# Mutating an antibody Fv against NrdH

Target, NrdH: MVVLYTTNCPRCIVLEKKLKQKGIEFEARTDFDVKEMIKKGFASAPLLEVDGEIMAFNEANQWINNN

Starting Fv, numbered sequentially along each chain: VH: QVQLQESGPGLVKPSETLSLTCTVSGGSISNSNYAWGWIRQPPGKGLEWIGSIFPDGDDIYNPSLKSRVTISVDTSKNQFSLKMNSMTAADTAVYYCARQGDHSSFLLPTGEGAAFHYWGQGTLVTVSS VL: QSALTQPPSVSGAPGQRVAISCTGSSAYISKNSYLHWYQQLPRTAPKLLIYGNSKRASGVPDRFSGSQSGTSASLVITGLQPEDEADYFCQSMSSSELVLVFGTGTKVTVL

A model of the two together, with the target as the first chain:
Amino acid sequence: MVVLYTTNCPRCIVLEKKLKQKGIEFEARTDFDVKEMIKKGFASAPLLEVDGEIMAFNEANQWINNN
Amino acid sequence: QVQLQESGPGLVKPSETLSLTCTVSGGSISNSNYAWGWIRQPPGKGLEWIGSIFPDGDDIYNPSLKSRVTISVDTSKNQFSLKMNSMTAADTAVYYCARQGDHSSFLLPTGEGAAFHYWGQGTLVTVSS
Amino acid sequence: QSALTQPPSVSGAPGQRVAISCTGSSAYISKNSYLHWYQQLPRTAPKLLIYGNSKRASGVPDRFSGSQSGTSASLVITGLQPEDEADYFCQSMSSSELVLVFGTGTKVTVL
Repeated sequence: MVVLYTTNCPRCIVLEKKLKQKGIEFEARTDFDVKEMIKKGFASAPLLEVDGEIMAFNEANQWINNN
Repeated sequence: QVQLQESGPGLVKPSETLSLTCTVSGGSISNSNYAWGWIRQPPGKGLEWIGSIFPDGDDIYNPSLKSRVTISVDTSKNQFSLKMNSMTAADTAVYYCARQGDHSSFLLPTGEGAAFHYWGQGTLVTVSS
Repeated sequence: QSALTQPPSVSGAPGQRVAISCTGSSAYISKNSYLHWYQQLPRTAPKLLIYGNSKRASGVPDRFSGSQSGTSASLVITGLQPEDEADYFCQSMSSSELVLVFGTGTKVTVL
């Protein structure tokens, strides 16, 4: 299961565009708890969750490119 | 301070290609925290985002214009450019380049992602035969 | 139809309060997303006024304030001054629609 956590930012558009171009099924969410993401060690959007593992932009971008 | 300046022709014939360049001074176009955008405004009308490019070459475009627009970056000249094909009278507008934040930080200061902080003066492009 | 709708014009006398609404769908105005406001004086480039829903850009007087609730945002000018006569645009992005949009624009007239 793939979840995109987006704040509707320019890099958020980049990841959503790439997910759509690859035909990867995903759920986009804007209603997530930012404080919980900070507690998990994340500093910014976008974030990509794949099978429970959360990645920031650079790692997410690489994951999309390889899948 | 960062400054942006548009350059290019003020007159374009119908069906021809518009080429504009934005020269950035007082800062580096390679700064990974920013994207670089083109926005236009027909006389007396509102603002329309054309697209933005990141230093790494990722680009995003207004879906309504995507088929005829290309934005590129030349880091060696500290410039980014707009090409728009198949110009018509409806494309007559003032064209602005601008710097925007590339993402949303959860830490302070926050909320700058997508805001255009620095704008060029704009250049009028008229499409007329 | 425009993604971000603003009233075409508002007016007030010097010293009065005016408010400008910006409304859209949840694709453009929602939790964890940010709305920005620009002032455009005649024949000049837009200038960032409010960013991140409510933060004033450097040099912007505190009589300008912004807020967001639900799918609506508001720019409020208190103590209206003659130099505030300008066009005002809200702006947001939607990752689902893959687009950055500006509001329809509001002309503020100082009577």

Every structure and binding outcome here is computed, and none comes from a measurement.

## 1. Heavy S104Y

Heavy Ser104, in CDR-H3, hydrogen-bonds to target Thr7 and pairs its backbone with that of target Ala45. With tyrosine here, computed binding is about the same, so the starting design remains the running best. The tyrosine rests against Thr7 but makes neither hydrogen bond. A new contact between heavy Leu107 and target Ala43 may partly compensate.

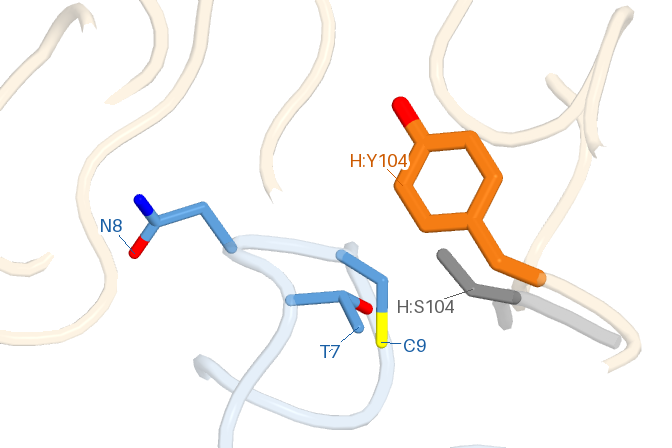
Heavy S104Y beside target Thr7, Asn8 and Cys9, with the old side chain gray, the new one orange and target residues blue. Each close-up shows one of several predicted models, with close polar atoms joined by dashes; the description keeps to bonds found in a majority of the models.

## 2. Heavy F106I and light N32F

Heavy Phe106, in CDR-H3, sits in a largely hydrophobic target pocket that includes Phe32, Val34, Met37, Ile38, Phe42 and Leu47. Light Asn32, in CDR-L1, hydrogen-bonds to the target backbone at Thr30 and Phe32.

The pair is expected to leave affinity roughly unchanged and is not kept. The isoleucine has no stable contact, while light Phe32 lies against target Thr30 and Asp31 and bonds through its backbone to Asn8. The contacts do not explain why vacating the pocket costs so little.

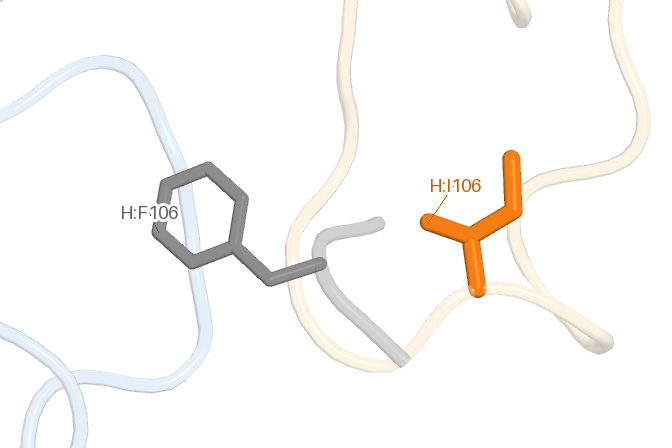
Heavy F106I, with the old binder superimposed on the new pose and no target residue near enough to draw.

## 3. Heavy F106W and light V99Y

The pocket residue, heavy Phe106, becomes tryptophan, and light Val99, which grazes target Ile13 from CDR-L3, becomes tyrosine. This variant is expected to be a weaker binder. Tryptophan keeps the pocket contacts and tyrosine meets Ile13, but other light-chain contacts with target Thr6, Asn8 and Asp31 disappear. Added bulk may shift the light chain, though neither mutation can be singled out.

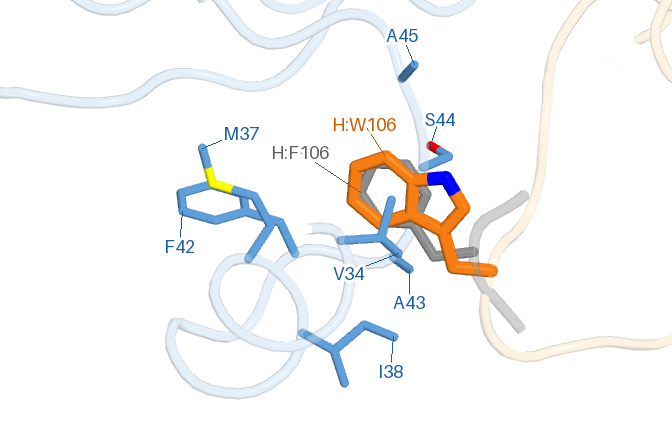
Heavy F106W among target Val34, Met37, Ile38 and Phe42 through Ala45.

## 4. Heavy D102F and heavy F106I

Heavy Asp102, in CDR-H3, holds target Arg11 through a salt bridge and a backbone hydrogen bond, while heavy Phe106 fills the pocket. Computed binding goes down sharply when both change. Heavy Phe102 touches target Pro10 and Arg11 without either polar link, and the isoleucine fills the pocket only partly. Since variant 2 tolerates F106I, suspicion falls on D102F or the combination.

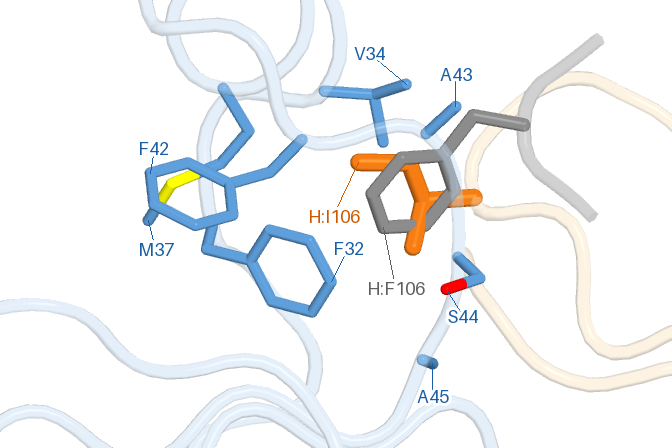
Heavy F106I among target Phe32, Val34, Met37 and Phe42 through Ala45.

## 5. Heavy G113P and light V99A

Heavy Gly113, in CDR-H3, makes no lasting target contact, and light Val99 only brushes target Ile13. Together these mutations are expected to enhance affinity, and both enter the running best.

Proline now touches target Cys9, while alanine stays marginal. Light Asn32 also rearranges its hydrogen bonds, now linking to target Asn8 and Thr30. Proline plausibly adds surface and stiffens the loop, but its effect cannot be separated from that of V99A.

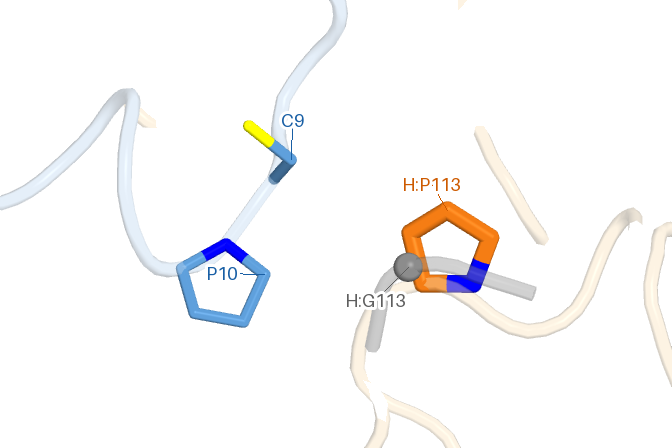
Heavy G113P next to target Cys9 and Pro10.

## 6. Light S95H

Light Ser95, in CDR-L3, hydrogen-bonds to target Thr6, Asn8 and Glu16 and touches Cys12 and Ile13. Histidine is expected neither to help nor to hurt, so serine stays. The histidine keeps the Glu16 bond and a backbone bond to Asn8, and its packing against Thr6 and Asn8 may offset what is lost.

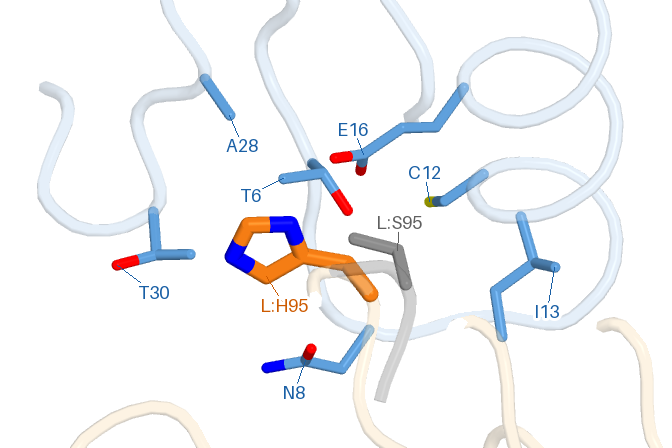
Light S95H with target residues including Thr6, Asn8, Cys12, Ile13 and Glu16.

## 7. Light L98Y

Light Leu98, in CDR-L3, lies along a target helix at Ile13, Glu16 and Lys17. Tyrosine is expected to reduce affinity greatly. It leaves Ile13 and reaches target Lys20, while backbone bonds from light Ser96 to Lys20 and from light Asn32 to target Asn8 disappear. The long ring probably cannot settle where branched leucine fits.

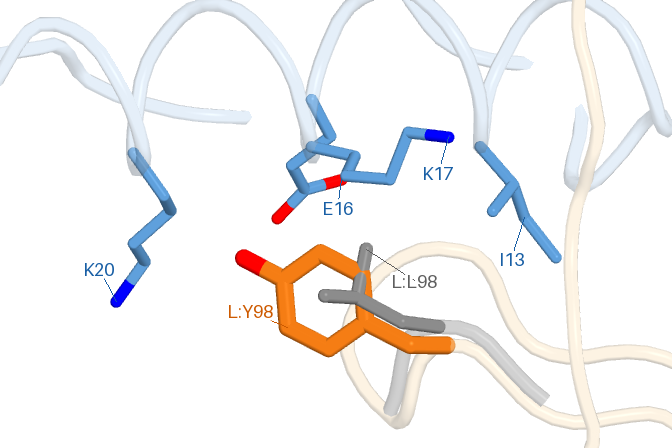
Light L98Y beside target Ile13, Glu16, Lys17 and Lys20.

## 8. Light M93S

Light Met93, in CDR-L3, leans against target Cys9, Pro10 and Ile13. The serine variant is expected to be a stronger binder, and M93S joins the running best. Serine gives up that packing and hydrogen-bonds to the backbone of target Asn8, while light Ser95 gains packing against target Glu16. A small hydroxyl seems to suit this stretch of backbone better than a long, flexible side chain.

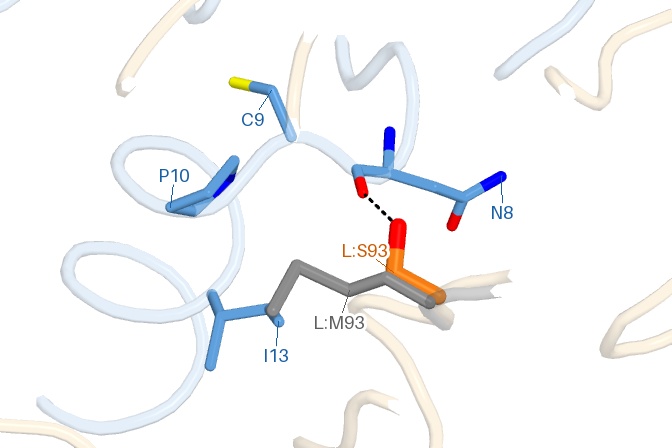
Light M93S near target Asn8, Cys9, Pro10 and Ile13.

## 9. Light L98K

Lysine replaces light Leu98, which contacts target Ile13, Glu16 and Lys17. Computed binding goes down steeply. The lysine retains only the Lys17 contact and brings its positive charge near target Lys20. Repulsion probably contributes, but tyrosine and lysine both lose Ile13, suggesting that this hydrophobic contact matters.

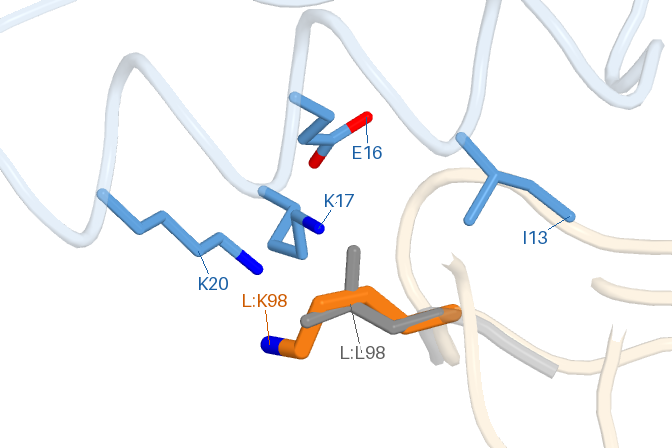
Light L98K beside target Ile13, Glu16, Lys17 and Lys20.

## 10. Heavy S104W

Heavy Ser104, hydrogen-bonded to target Thr7 and Ala45, becomes tryptophan. The mutation is expected to hurt. The Ala45 backbone bond survives, but the Thr7 bond goes, and heavy Pro113 loses contact with target Cys9. Tyrosine also drops the Thr7 bond without a clear penalty, so the likelier cause is the larger indole disturbing a loop that now carries proline.

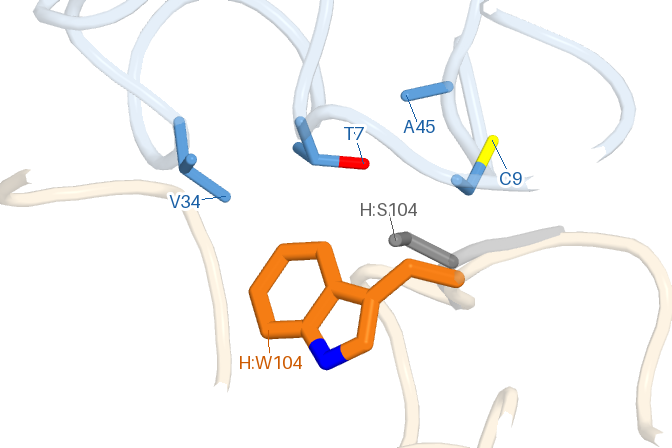
Heavy S104W with target Thr7, Cys9, Val34 and Ala45.

## 11. Heavy D102L and light Y34L

Heavy Asp102 pairs with target Arg11, whereas light Tyr34, in CDR-L1, hardly reaches target Thr7. Leucine at both positions is expected to reduce affinity. Light Leu34 remains peripheral, and heavy Leu102 touches Arg11 without bonding to it. Heavy Asp56 and Asp58 also lose their salt bridges to Arg11. This loss of charge pairing is a plausible cause, although Y34L may contribute.

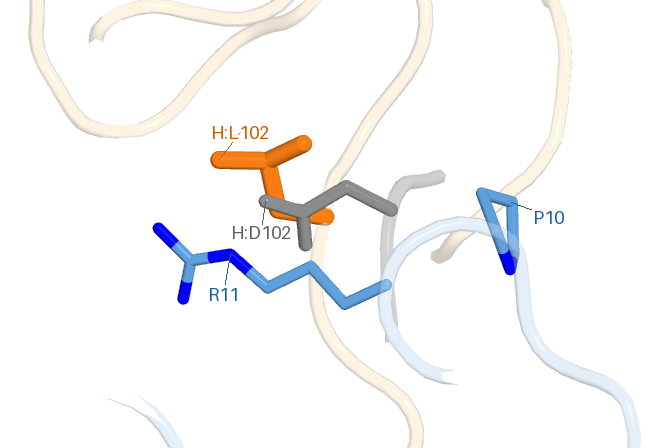
Heavy D102L next to target Pro10 and Arg11.

## 12. Heavy D102I

Heavy Asp102, the partner of target Arg11, now changes alone. With isoleucine, computed binding goes down. Contact with Arg11 persists, but the salt bridge and backbone bond do not, and heavy His103 no longer touches that arginine. Nonpolar contact appears to be a poor substitute for these polar links.

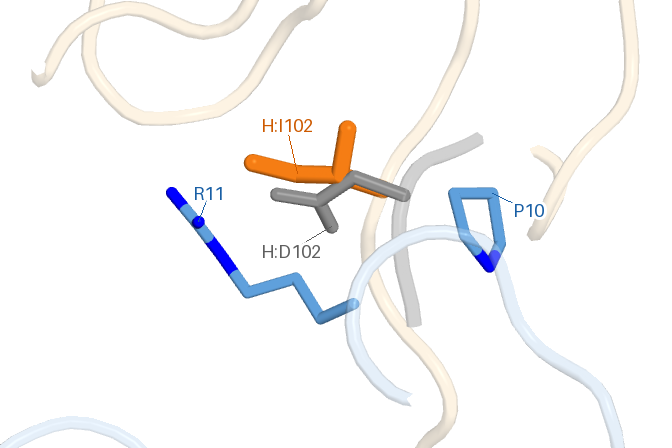
Heavy D102I next to target Pro10 and Arg11.

## 13. Light S96A

Light Ser96, in CDR-L3, hydrogen-bonds to target Lys20 through its backbone. Computed binding holds steady with alanine, and the running best is unchanged. The bond remains, presumably because it needs no side-chain hydroxyl.

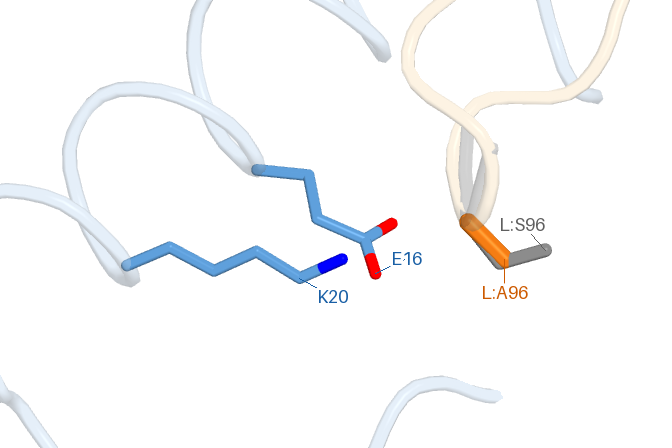
Light S96A near target Glu16 and Lys20.

## 14. Heavy G101M

Heavy Gly101, in CDR-H3, only skims target Pro10. Methionine makes little difference to predicted affinity and is not adopted. It is just as marginal to Pro10, so the added side chain probably lies outside the interface.

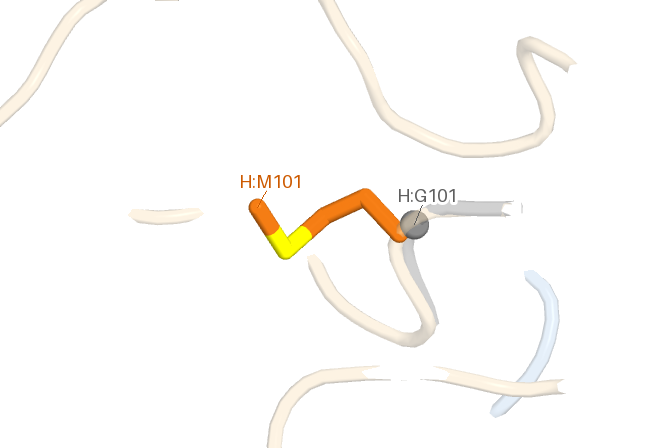
Heavy G101M, with no target residue near enough to draw.

## 15. Heavy G101W and heavy S105N

Heavy Gly101 brushes target Pro10, and heavy Ser105, in the same loop, grazes target Ala43 and Ser44. This variant is expected to bind about as well as the running best, which stays in place. Both new residues remain peripheral, which may explain the tolerance, although heavy Phe106 loses contact with target Met37.

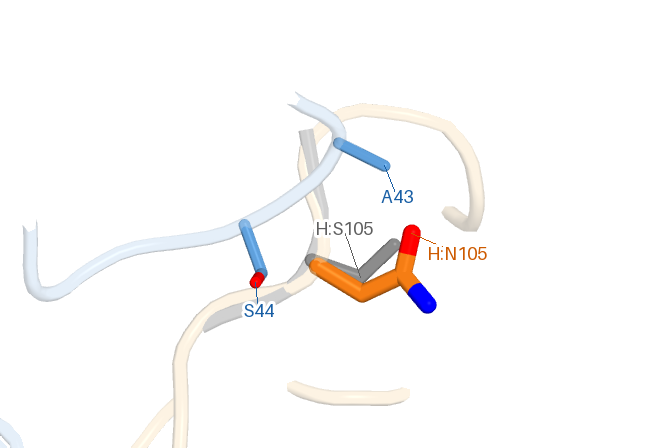
Heavy S105N beside target Ala43 and Ser44.

## 16. Heavy D102L

Leucine replaces heavy Asp102, the salt-bridge partner of target Arg11, with no accompanying mutation. The result is expected to be a weaker binder. Leucine keeps the backbone bond and packing with Arg11 but cannot form the salt bridge, and other heavy-chain contacts with target Cys9 and Pro10 are lost. Every replacement tried here removes the negative charge, making that the simplest shared explanation.

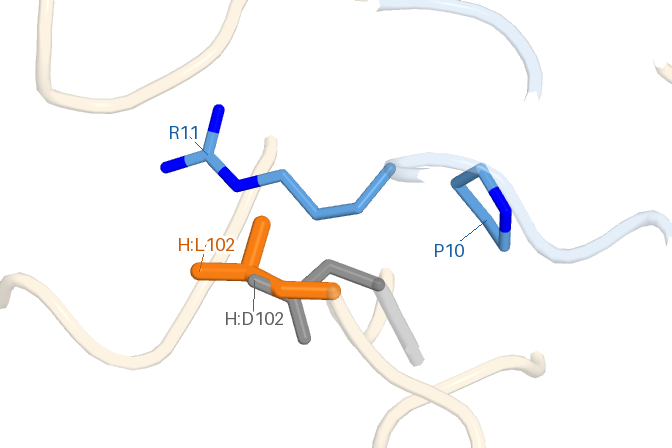
Heavy D102L with target Pro10 and Arg11.

## The overall best and what NrdH favors

Variant 8 is the overall best, carrying heavy G113P, light V99A and light M93S. It is expected to be a much stronger binder than the starting design, and its interface is predicted with confidence.

Final Fv: VH: QVQLQESGPGLVKPSETLSLTCTVSGGSISNSNYAWGWIRQPPGKGLEWIGSIFPDGDDIYNPSLKSRVTISVDTSKNQFSLKMNSMTAADTAVYYCARQGDHSSFLLPTGEPAAFHYWGQGTLVTVSS VL: QSALTQPPSVSGAPGQRVAISCTGSSAYISKNSYLHWYQQLPRTAPKLLIYGNSKRASGVPDRFSGSQSGTSASLVITGLQPEDEADYFCQSSSSSELALVFGTGTKVTVL

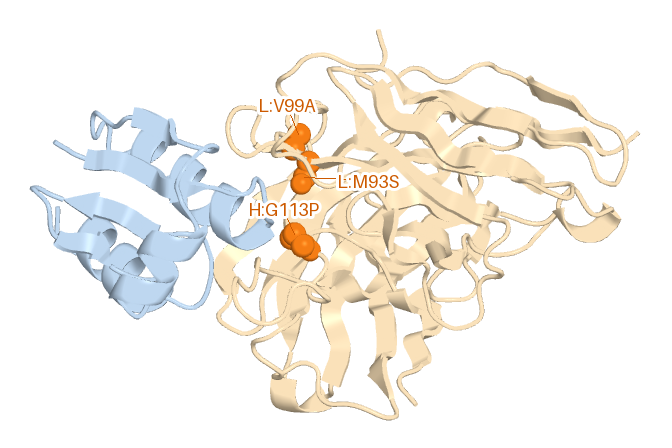
The final complex, with the target pale blue, the binder pale orange and side chains that differ from the start as orange spheres.

The predictions favor acidic partners for the target's basic helix, notably aspartate at heavy 102 facing Arg11. In CDR-H2, heavy Asp56, Asp58 and Asp59 add salt bridges across target Arg11, Lys17 and Lys18, while heavy Phe54 and Ile60 cover target Pro10 and Val14, though no variant tests these positions.

They also favor leucine at light 98 against target Ile13, and a small hydrogen-bonding residue at light 93 beside target Asn8. Proline at heavy 113 and alanine at light 99 are favored as a pair. Serine suffices at heavy 104 and light 95. Heavy Phe106 fills the hydrophobic pocket, although variant 2 leaves its necessity uncertain.

The changes to avoid, by these predictions, are hydrophobic replacements at heavy 102, tyrosine or lysine at light 98, tryptophan at heavy 104, and heavy F106W combined with light V99Y. The side chains tried at heavy 101, heavy 105 and light 96 make little computed difference.